Student: The target is Hemolysin A from Bacillota, and the site mixes exposed aromatic side chains with charged groups and loop backbone. How can a binder cover the greasy parts while satisfying the polar ones?

The target sequence is: MRLDSFITEKFNLKSRTYANRIIKDGLVSVDSKTVTQPSKEIIGTEVVELIKKEAFASFGGEKLKKAIEHFNISVTNKFCVDIGCSNGGFTDCLLKNGASKVIAVDVGECALPNELLCDSRVSFIKFNARNLSLDQTKNPADFVCLDCSFISLKLLLKPVCDVLKEGREAVLLIKPQFEVGKKALSKNGIVTDKKAEEFAVVSIEEFAKNIGFIICGITESPKKDTDKNTEYLLYVKKKTHAIC

The starting design, a helical minibinder of 94 residues, is: GDDDEAEFAELFDLMQAALAEPSEASLQALLDMYRRIDQDPGDLAGHFMAQYGDFRTHLQSRLDAAEQRGASPEEIRALRRMIAASDALHRRRQ

Backbone model:
């Protein structure tokens, strides 16, 4: 069997043409040696691996991993949408938890690592999430996750509602530094007014309820540096018969 | 009040534009904002410092992806210059 055909099946790649490219790029090893020949014969006794490159996806996924574990969420065999995908931390987390399909959305050019791009379950859309609708996703999602910076979550709740199937769940990052007024921020952009922070969180919960969500829970998001703002993982469910 | 909110929104808009379309134009807009922060730091410097870590991480992810897909030299240069300028401002403001 040709190496390109073998890895297409083994690693669930999008196409043999794609497999051919990653082999030529030196991203495949056979018995611990890099092989760049897509036609290399594979008998079946060889150890064939994708050569890992540093991927930011595993580090960025800890936020969604906490939500999945804390709220006991299942994405197994689900169609998911990852809004604000960046380097793919949430997308990677969804795949590792058994998602059957992920549409990854970001305003900028694709920053997903090759490992995720070569997965046939992943599609990327460069799109402004403020305008996201079923026109882009084609079908309602079984699960939505969202991690967007430099924008209020209130502007994104309607798009989330529009693409999420009734009765299904979403995990949304609340970033208080983008929700509070300037008076609640320190010189360094740290939220210092806990009352204003709590009000911002409650305001988002109320806005979500008015759009058609049930608030199922909230917990603190893990953060890499302790001198950063505290962020929150908001767990919601779209009401049956919600009109977004 | 309202003029403070406008400056805050302007920084966010410039950061989003830089991530959406790394170009000479978005780089120059970002550099102009950074010169304003250097000349009159005030609250805007604080907002930059709070956003620097996230912004730098996003810029680096874009650069890594751009290099891997063989993006234009113009895009790669813009991303590298945005990172360098952001790092330099961060060092000056710490």
């Amino acid at each position: 069997m040709r190496l390109d055909s073998f890895i297409t099946e083994k690693f669930n790649l999008k196409s043999r043409t794609y497999a051919n490219r990653i082999i030529k790029d030196g991203l495949v090893s056979v018995d611990s040696k890099t092989v760049t020949q897509p036609s290399k014969e594979i008998i079946g006794t060889e150890v064939v691996e994708l050569i890992k490159k540093e991927a930011f996806a595993s580090f960025g996924g800890e936020k969604l991993k906490k939500a999945i574990e804390h709220f006991n969420i299942s994405v197994t065999n689900k169609f998911c949408v990852d809004i604000g995908c960046s380097n793919g931390g949430f997308t990677d987390c969804l795949l590792k938890n058994g998602a059957s399909k992920v549409i990854a959305v970001d305003v900028g050019e694709c920053a997903l690592p090759n490992e995720l791009l070569c997965d046939s379950r992943v599609s990327f859309i460069k799109f402004n999430a403020r305008n996201l609708s079923l026109d882009q996703t084609k079908n309602p999602a079984d699960f939505v996750c969202l991690d967007c910076s430099f924008i209020s979550l209130k502007l994104l709740l309607k798009p989330v509602c529009d693409v999420l199937k009734e009765g299904r769940e979403a995990v949304l990052l609340i970033k208080p530094q983008f929700e509070v007024g300037k008076k609640a921020l320190s010189k360094n952009g740290i939220v210092t007014d806990k009352k204003a922070e709590e009000f911002a969180v409650v305001s988002i919960e109320e806005f979500a309820k008015n759009i058609g969500f049930i608030i199922c829970g909230i917990t603190e998001s893990p953060k890499k540096d302790t001198d950063k703002n505290t962020e929150y993982l908001l767990y919601v469910k779209k009401k049956t018969h919600a009109i977004c | 009040g309202d003029d403070d909110e406008a400056e805050f929104a302007e920084l966010f808009d410039l950061m989003q534009a830089a991530l959406a379309e790394p170009s000479e134009a978005s780089l120059q807009a970002l550099l102009d904002m950074y010169r304003r922060i250097d000349q009159d730091p005030g609250d805007l410097a604080g907002h930059f410092m709070a956003q620097y870590g996230d912004f730098r991480t996003h810029l680096q992810s874009r650069l890594d992806a751009a290099e891997q897909r063989g993006a234009s030299p113009e895009e790669i240069r813009a991303l590298r210059r945005m990172i360098a300028a952001s790092d330099a401002l961060h060092r000056r403001r710490q």

Tutor: We can compare each trial's changes to the binder against the incumbent, the best design so far. All structures and outcomes here are computed predictions, plausible but untested by experiment.

Student: What comes of A20L, in a loop, with A45L in helix 3?

Tutor: The modelled interface deteriorates sharply, leaving no reliable placement. Binder Ala20 rests against target Val107 and hydrogen-bonds through its backbone to target Lys126, while Ala45 only grazes target Lys187. Leucine may crowd either spot.

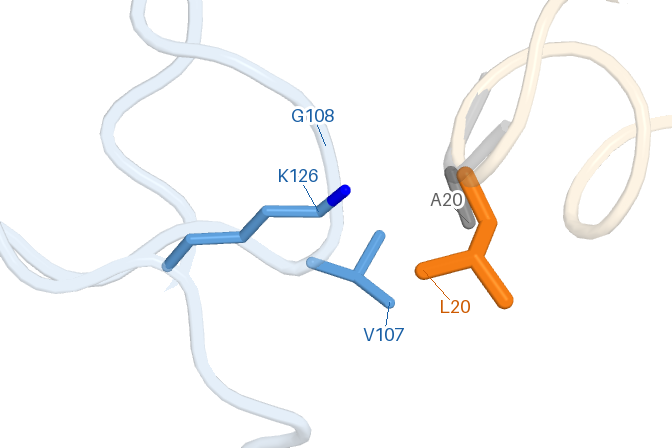
A20L overlaid on the earlier pose, with the old side chain gray, the new one orange, and target Val107, Gly108 and Lys126 blue. Each close-up shows one of several predicted models, with close polar atoms joined by dashes; the description keeps to bonds found in a majority of the models.

Student: And D43W with A65W, both in helix 3?

Tutor: The calculation disfavors the pair, and the pose becomes uncertain. In the incumbent, Asp43 forms a salt bridge with target Lys182 and Ala65 meets target Ala111. Lost charge or added bulk could be responsible.

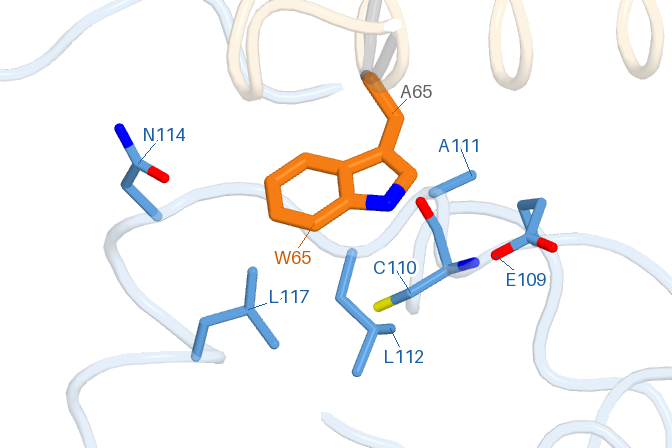
A65W overlaid on the earlier pose, near target Ala111, Leu112 and Asn114.

Student: What about G46E with R69N, along the same helix?

Tutor: They are strongly disfavored, with no dependable pose. Binder Gly46 makes backbone hydrogen bonds to target Lys187 and Gly189, and Arg69 lies against target Glu109. Glutamate may obstruct that close backbone approach, though neither change is isolated.

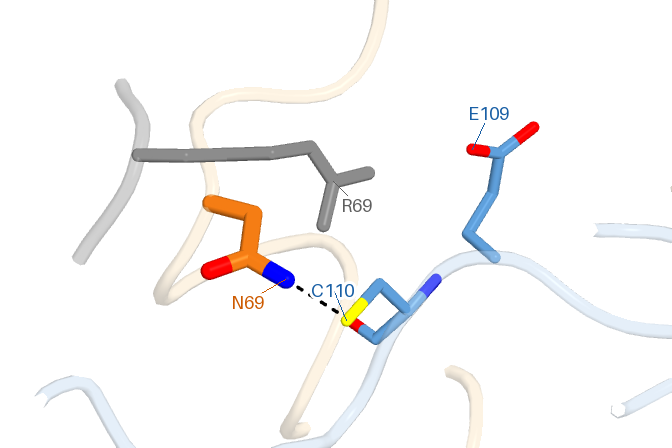
R69N beside target Glu109 and Cys110.

Student: How does D43L with R69K fare?

Tutor: The modelled interface deteriorates. Leu43 still touches target Lys182 but cannot form the salt bridge. Lys69 leaves target Glu109 for Ala111 and a hydrogen bond to the Leu112 backbone. Either difference could carry the cost.

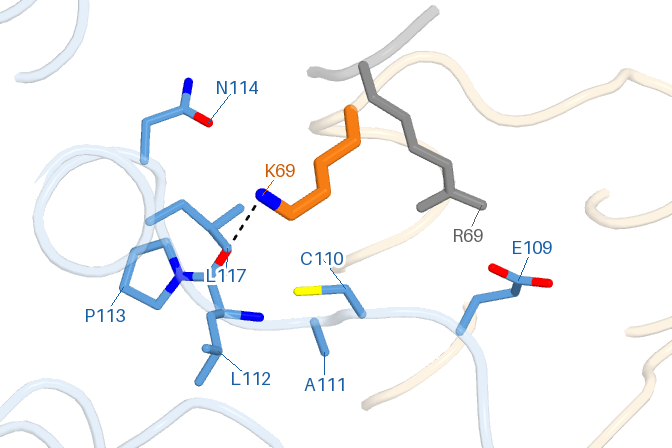
R69K among target Glu109, Ala111 and Leu112.

Student: And A65E alone?

Tutor: It is disfavored. Glu65 keeps alanine's contact with target Ala111, but binder Gln16 loses its hydrogen bond to the backbone of target Ser149. A carboxylate may be poorly suited to such a small, nonpolar partner.

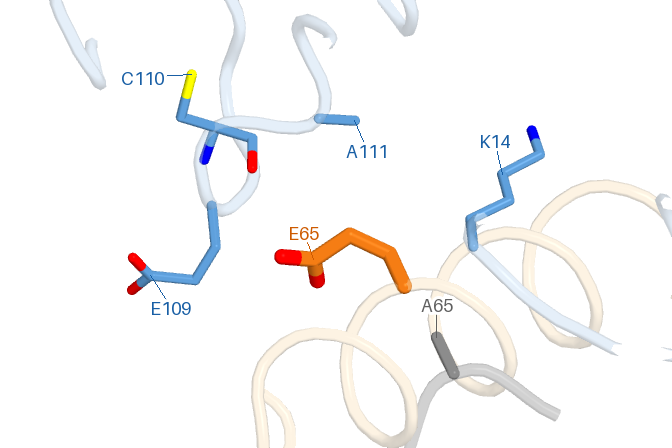
A65E with target Lys14, Glu109, Cys110 and Ala111.

Student: What does R35E do in helix 2?

Tutor: The modelled interface is essentially unchanged. Neither side chain keeps steady contact with the target, which probably explains why reversing the charge matters so little. Arg35 stays.

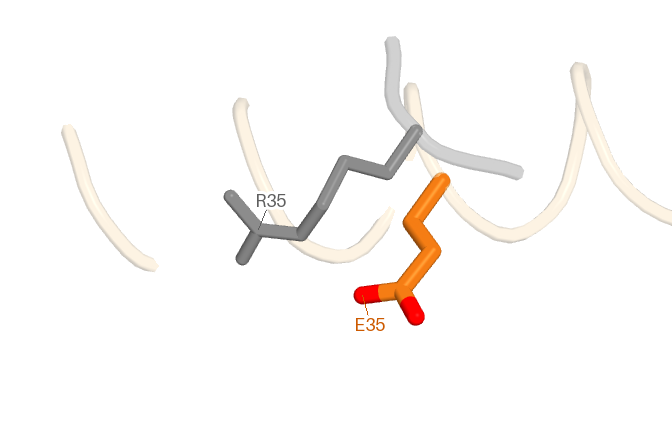
R35E, with no target residue near enough to draw.

Student: And the same reversal in helix 3, R69E?

Tutor: The calculation strongly disfavors it and finds no convincing pose. Where arginine lies against target Glu109, glutamate would put two acids together, so repulsion is a likely cause.

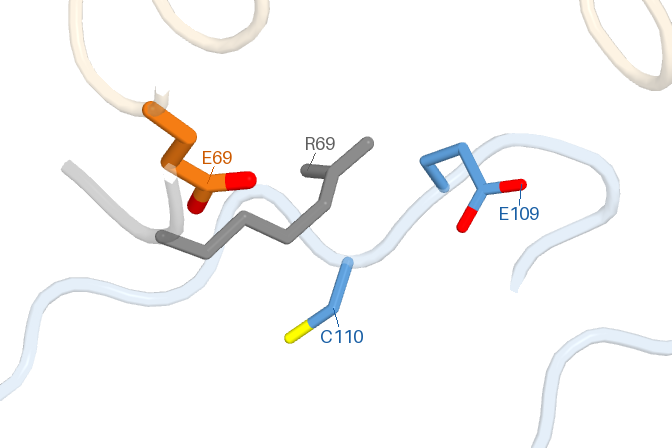
R69E next to target Glu109 and Cys110.

Student: What happens with F12I in helix 1?

Tutor: It comes out about level, so Phe12 stays. Phenylalanine touches target Phe150 and Phe178, whereas isoleucine reaches only Phe150, and binder Gln16 loses its bond to target Ser149. The contacts do not explain why these losses are tolerated.

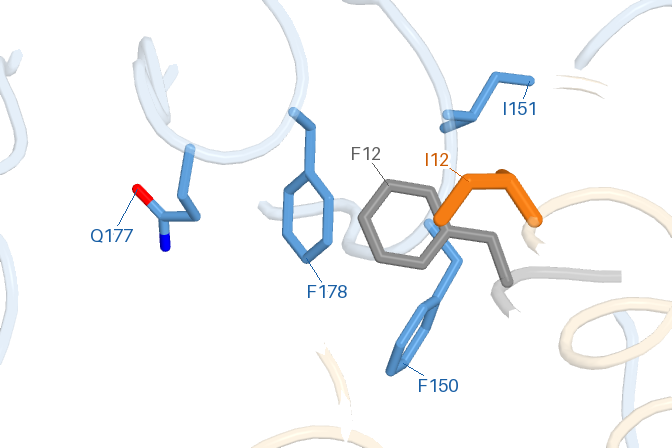
F12I facing target Phe150, Ile151 and Phe178.

Student: And F8Q, one helical turn earlier?

Tutor: The modelled interface improves, and this variant becomes the incumbent. Phe8 merely brushes target Leu185, while Gln8 hydrogen-bonds to the backbone of target Val180. An amide with a partner seems more useful here than a scarcely engaged ring.

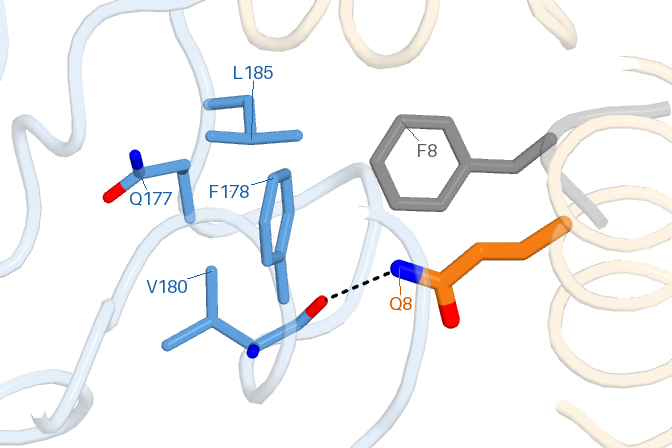
F8Q near target Phe178, Val180 and Leu185.

Student: How does H47M in helix 3 compare?

Tutor: It makes no clear difference and is not kept. His47 lies across target Gly181, Lys182 and Leu185; methionine retains only Lys182. Binder Gln8 also loses its hydrogen bond, so that bond alone may not explain glutamine's advantage.

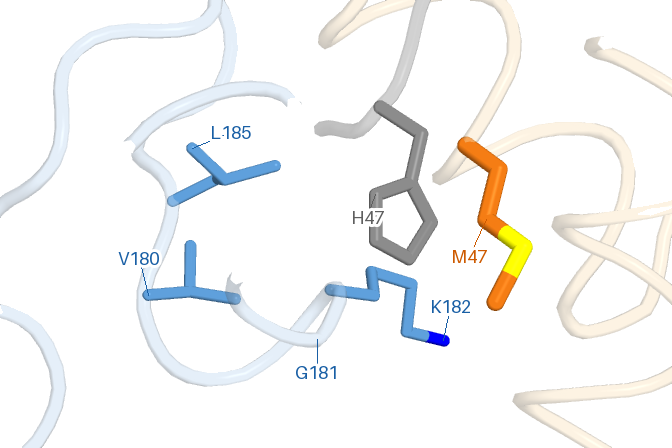
H47M alongside target Gly181, Lys182 and Leu185.

Student: What of A50R, a turn further along?

Tutor: The modelled interface deteriorates. Ala50 sits against target Leu185 and Gly189. Arginine reaches target Gln177, Phe178 and Leu185 and bonds to the Val180 backbone, but the binder shifts. Its Gln8 switches from target Val180 to Ser152, its Asp4 leaves Lys182, and its Phe12 leaves Phe178. Accommodating the long side chain apparently costs more than the new contacts return.

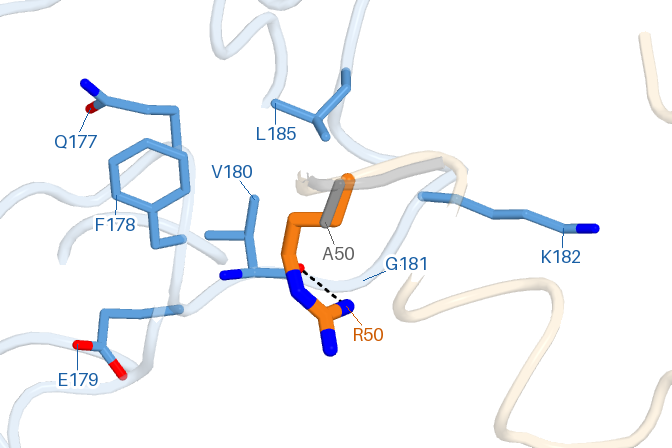
A50R, with the old binder overlaid on the new pose, near target Gln177, Phe178, Val180 and Leu185.

Student: And D54F, in the middle of helix 3?

Tutor: It is heavily disfavored, and no trustworthy pose remains. Asp54 touches target Phe150 and sits near the like-charged Glu231, so removing its charge might look attractive. Perhaps the ring is too large, or the spot needs a polar group.

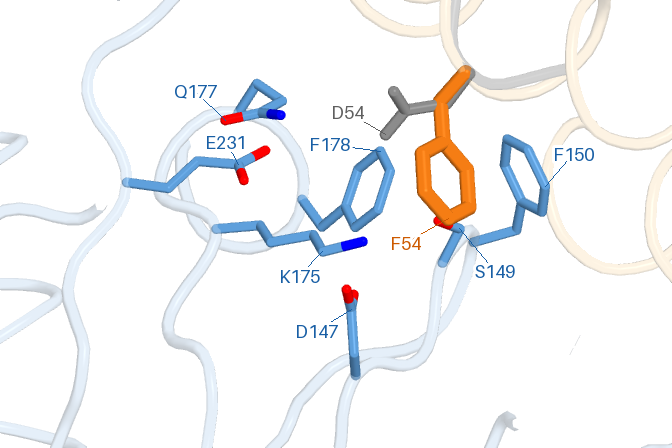
D54F overlaid on the earlier pose, among target Ser149, Phe150, Lys175 and Glu231.

Student: What about its neighbor, with F55R?

Tutor: The modelled interface deteriorates severely, and the binder adopts a different pose. Phe55 presses against target Phe150, while arginine finds no lasting partner. This suggests that nonpolar packing here helps position the binder.

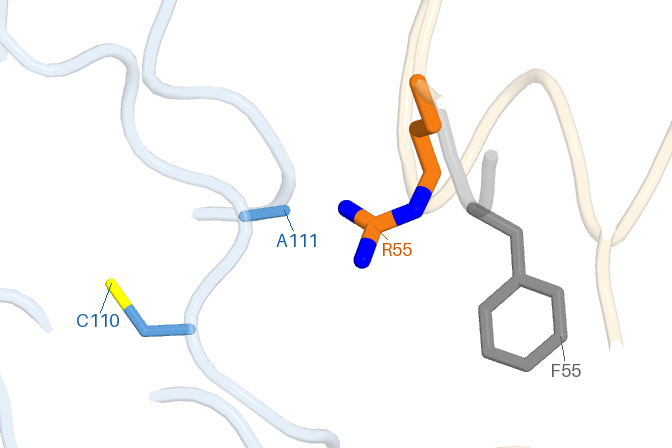
F55R, with the old binder overlaid on the new pose, near target Cys110 and Ala111.

Student: Back in the loop, how does A20F do?

Tutor: The calculation disfavors it by a wide margin and cannot place the binder reliably. Alanine's close approach to target Val107 and Lys126 probably leaves little room for a ring, consistent with the trial containing A20L.

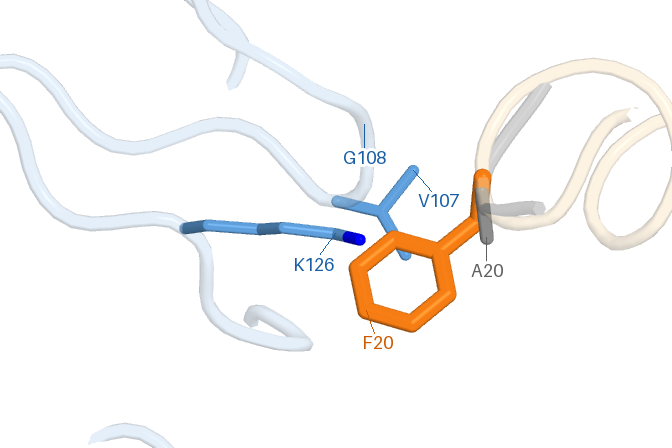
A20F overlaid on the earlier pose, beside target Val107, Gly108 and Lys126.

Student: And F12M in helix 1?

Tutor: The modelled interface improves greatly, and Met12 joins Gln8 in the incumbent. It keeps phenylalanine's contacts with target Phe150 and Phe178 and adds Ile151. A flexible, unbranched chain may follow this hydrophobic surface better than a rigid ring or branched isoleucine.

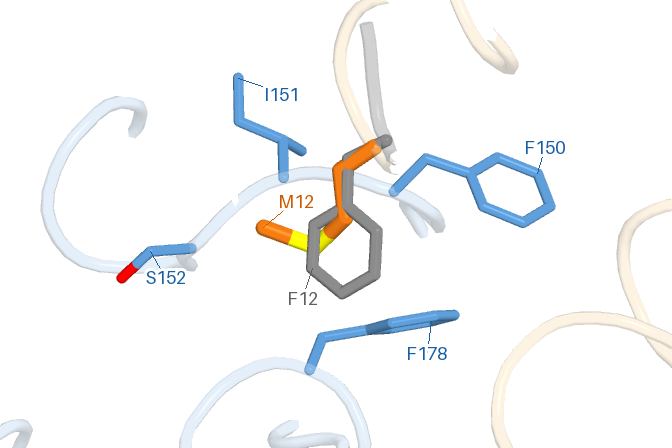
F12M with target Phe150, Ile151, Ser152 and Phe178.

Student: What follows from R69V?

Tutor: The result is about even, and Arg69 stays. Valine gives up the contact with target Glu109. Binder Arg62 trades its salt bridge to target Asp106 for contacts with Gly108 and Glu109, and binder Gln8 loses its hydrogen bond. Position 69 apparently tolerates losing a positive charge far better than gaining a negative one.

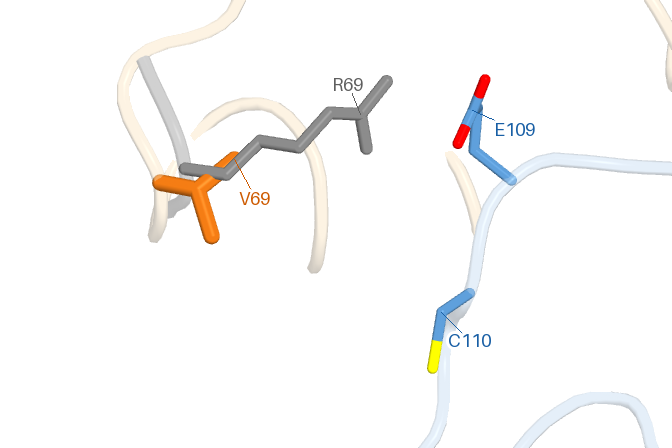
R69V near target Glu109 and Cys110.

Student: How about D43G with G46A, early in helix 3?

Tutor: The pair is favored, and both enter the incumbent. Gly43 forfeits the salt bridge and only skims target Lys182, while Ala46, like the glycine it replaces in this incumbent, lightly brushes target Leu185 and Gly189. These contacts do not explain the gain. Alanine may steady the helix, but neither change can be credited alone.

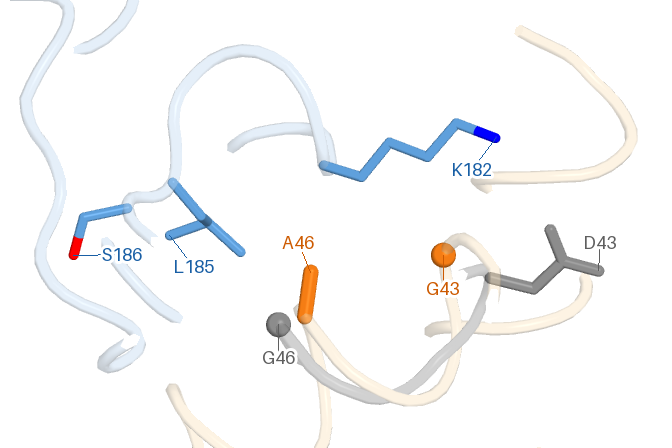
G46A and D43G beside target Lys182, Leu185 and Ser186.

Student: And M12W?

Tutor: It is disfavored, so Met12 stays. Tryptophan touches the same target residues, Phe150, Ile151 and Phe178. Polar contacts appear elsewhere, including a salt bridge from binder Asp54 to target Lys175, but binder Gln8 loses its bond to target Val180 and binder Gln16 leaves target Val107. The bulky ring may fit less comfortably.

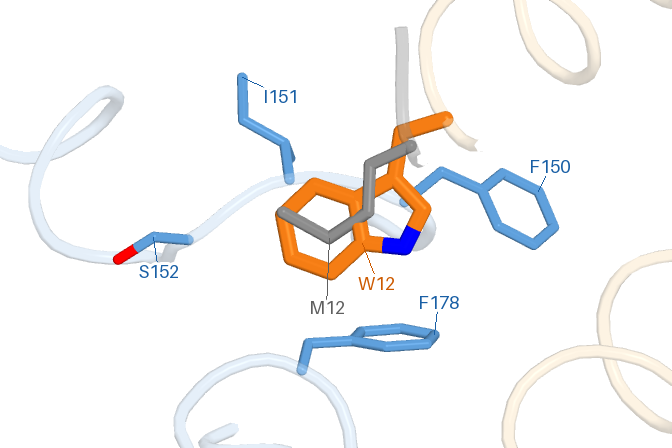
M12W facing target Phe150, Ile151, Ser152 and Phe178.

Student: Which design ranks highest overall?

Tutor: The one carrying F8Q, F12M, D43G and G46A. It is strongly favored over the start, and its interface is confidently predicted.

Its sequence is: GDDDEAEQAELMDLMQAALAEPSEASLQALLDMYRRIDQDPGGLAAHFMAQYGDFRTHLQSRLDAAEQRGASPEEIRALRRMIAASDALHRRRQ

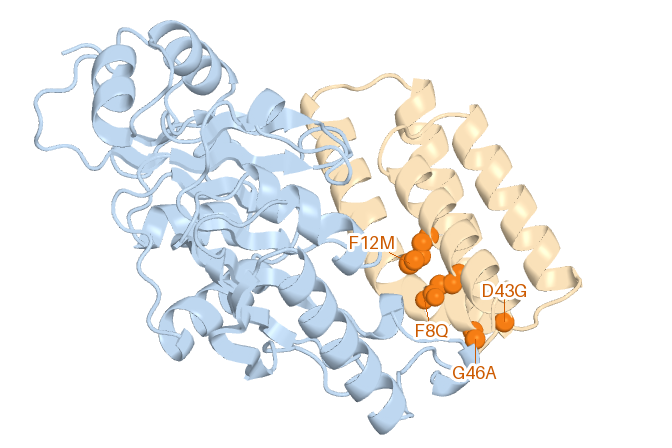
The whole final complex, with the target pale blue, the binder pale orange, and side chains that differ from the start as orange spheres.

Student: What does this target want from a binder?

Tutor: The predictions favor nonpolar cover for target Phe150, Ile151 and Phe178. Methionine does best among the residues tried at binder position 12, with binder Met15, Leu19 and Phe55 also gathered around target Phe150, though positions 15 and 19 are never varied.

Around that core, they favor glutamine at binder position 8, within reach of target backbone, and aspartate over phenylalanine at 54, where the final design hydrogen-bonds to target Ser149. Small alanines suit the close approaches at binder positions 20, 50 and 65, and Gly43 with Ala46 is favored as a pair. Binder Glu21 and Arg62 form salt bridges with target Lys126 and Asp106, although no trial changes either residue.

The calculation argues against bulk at binder positions 20 and 50, tryptophan in place of Met12, arginine at 55, and glutamate at 65 or 69. It appears to reward side chains that fit the existing pose more than those that simply add contacts.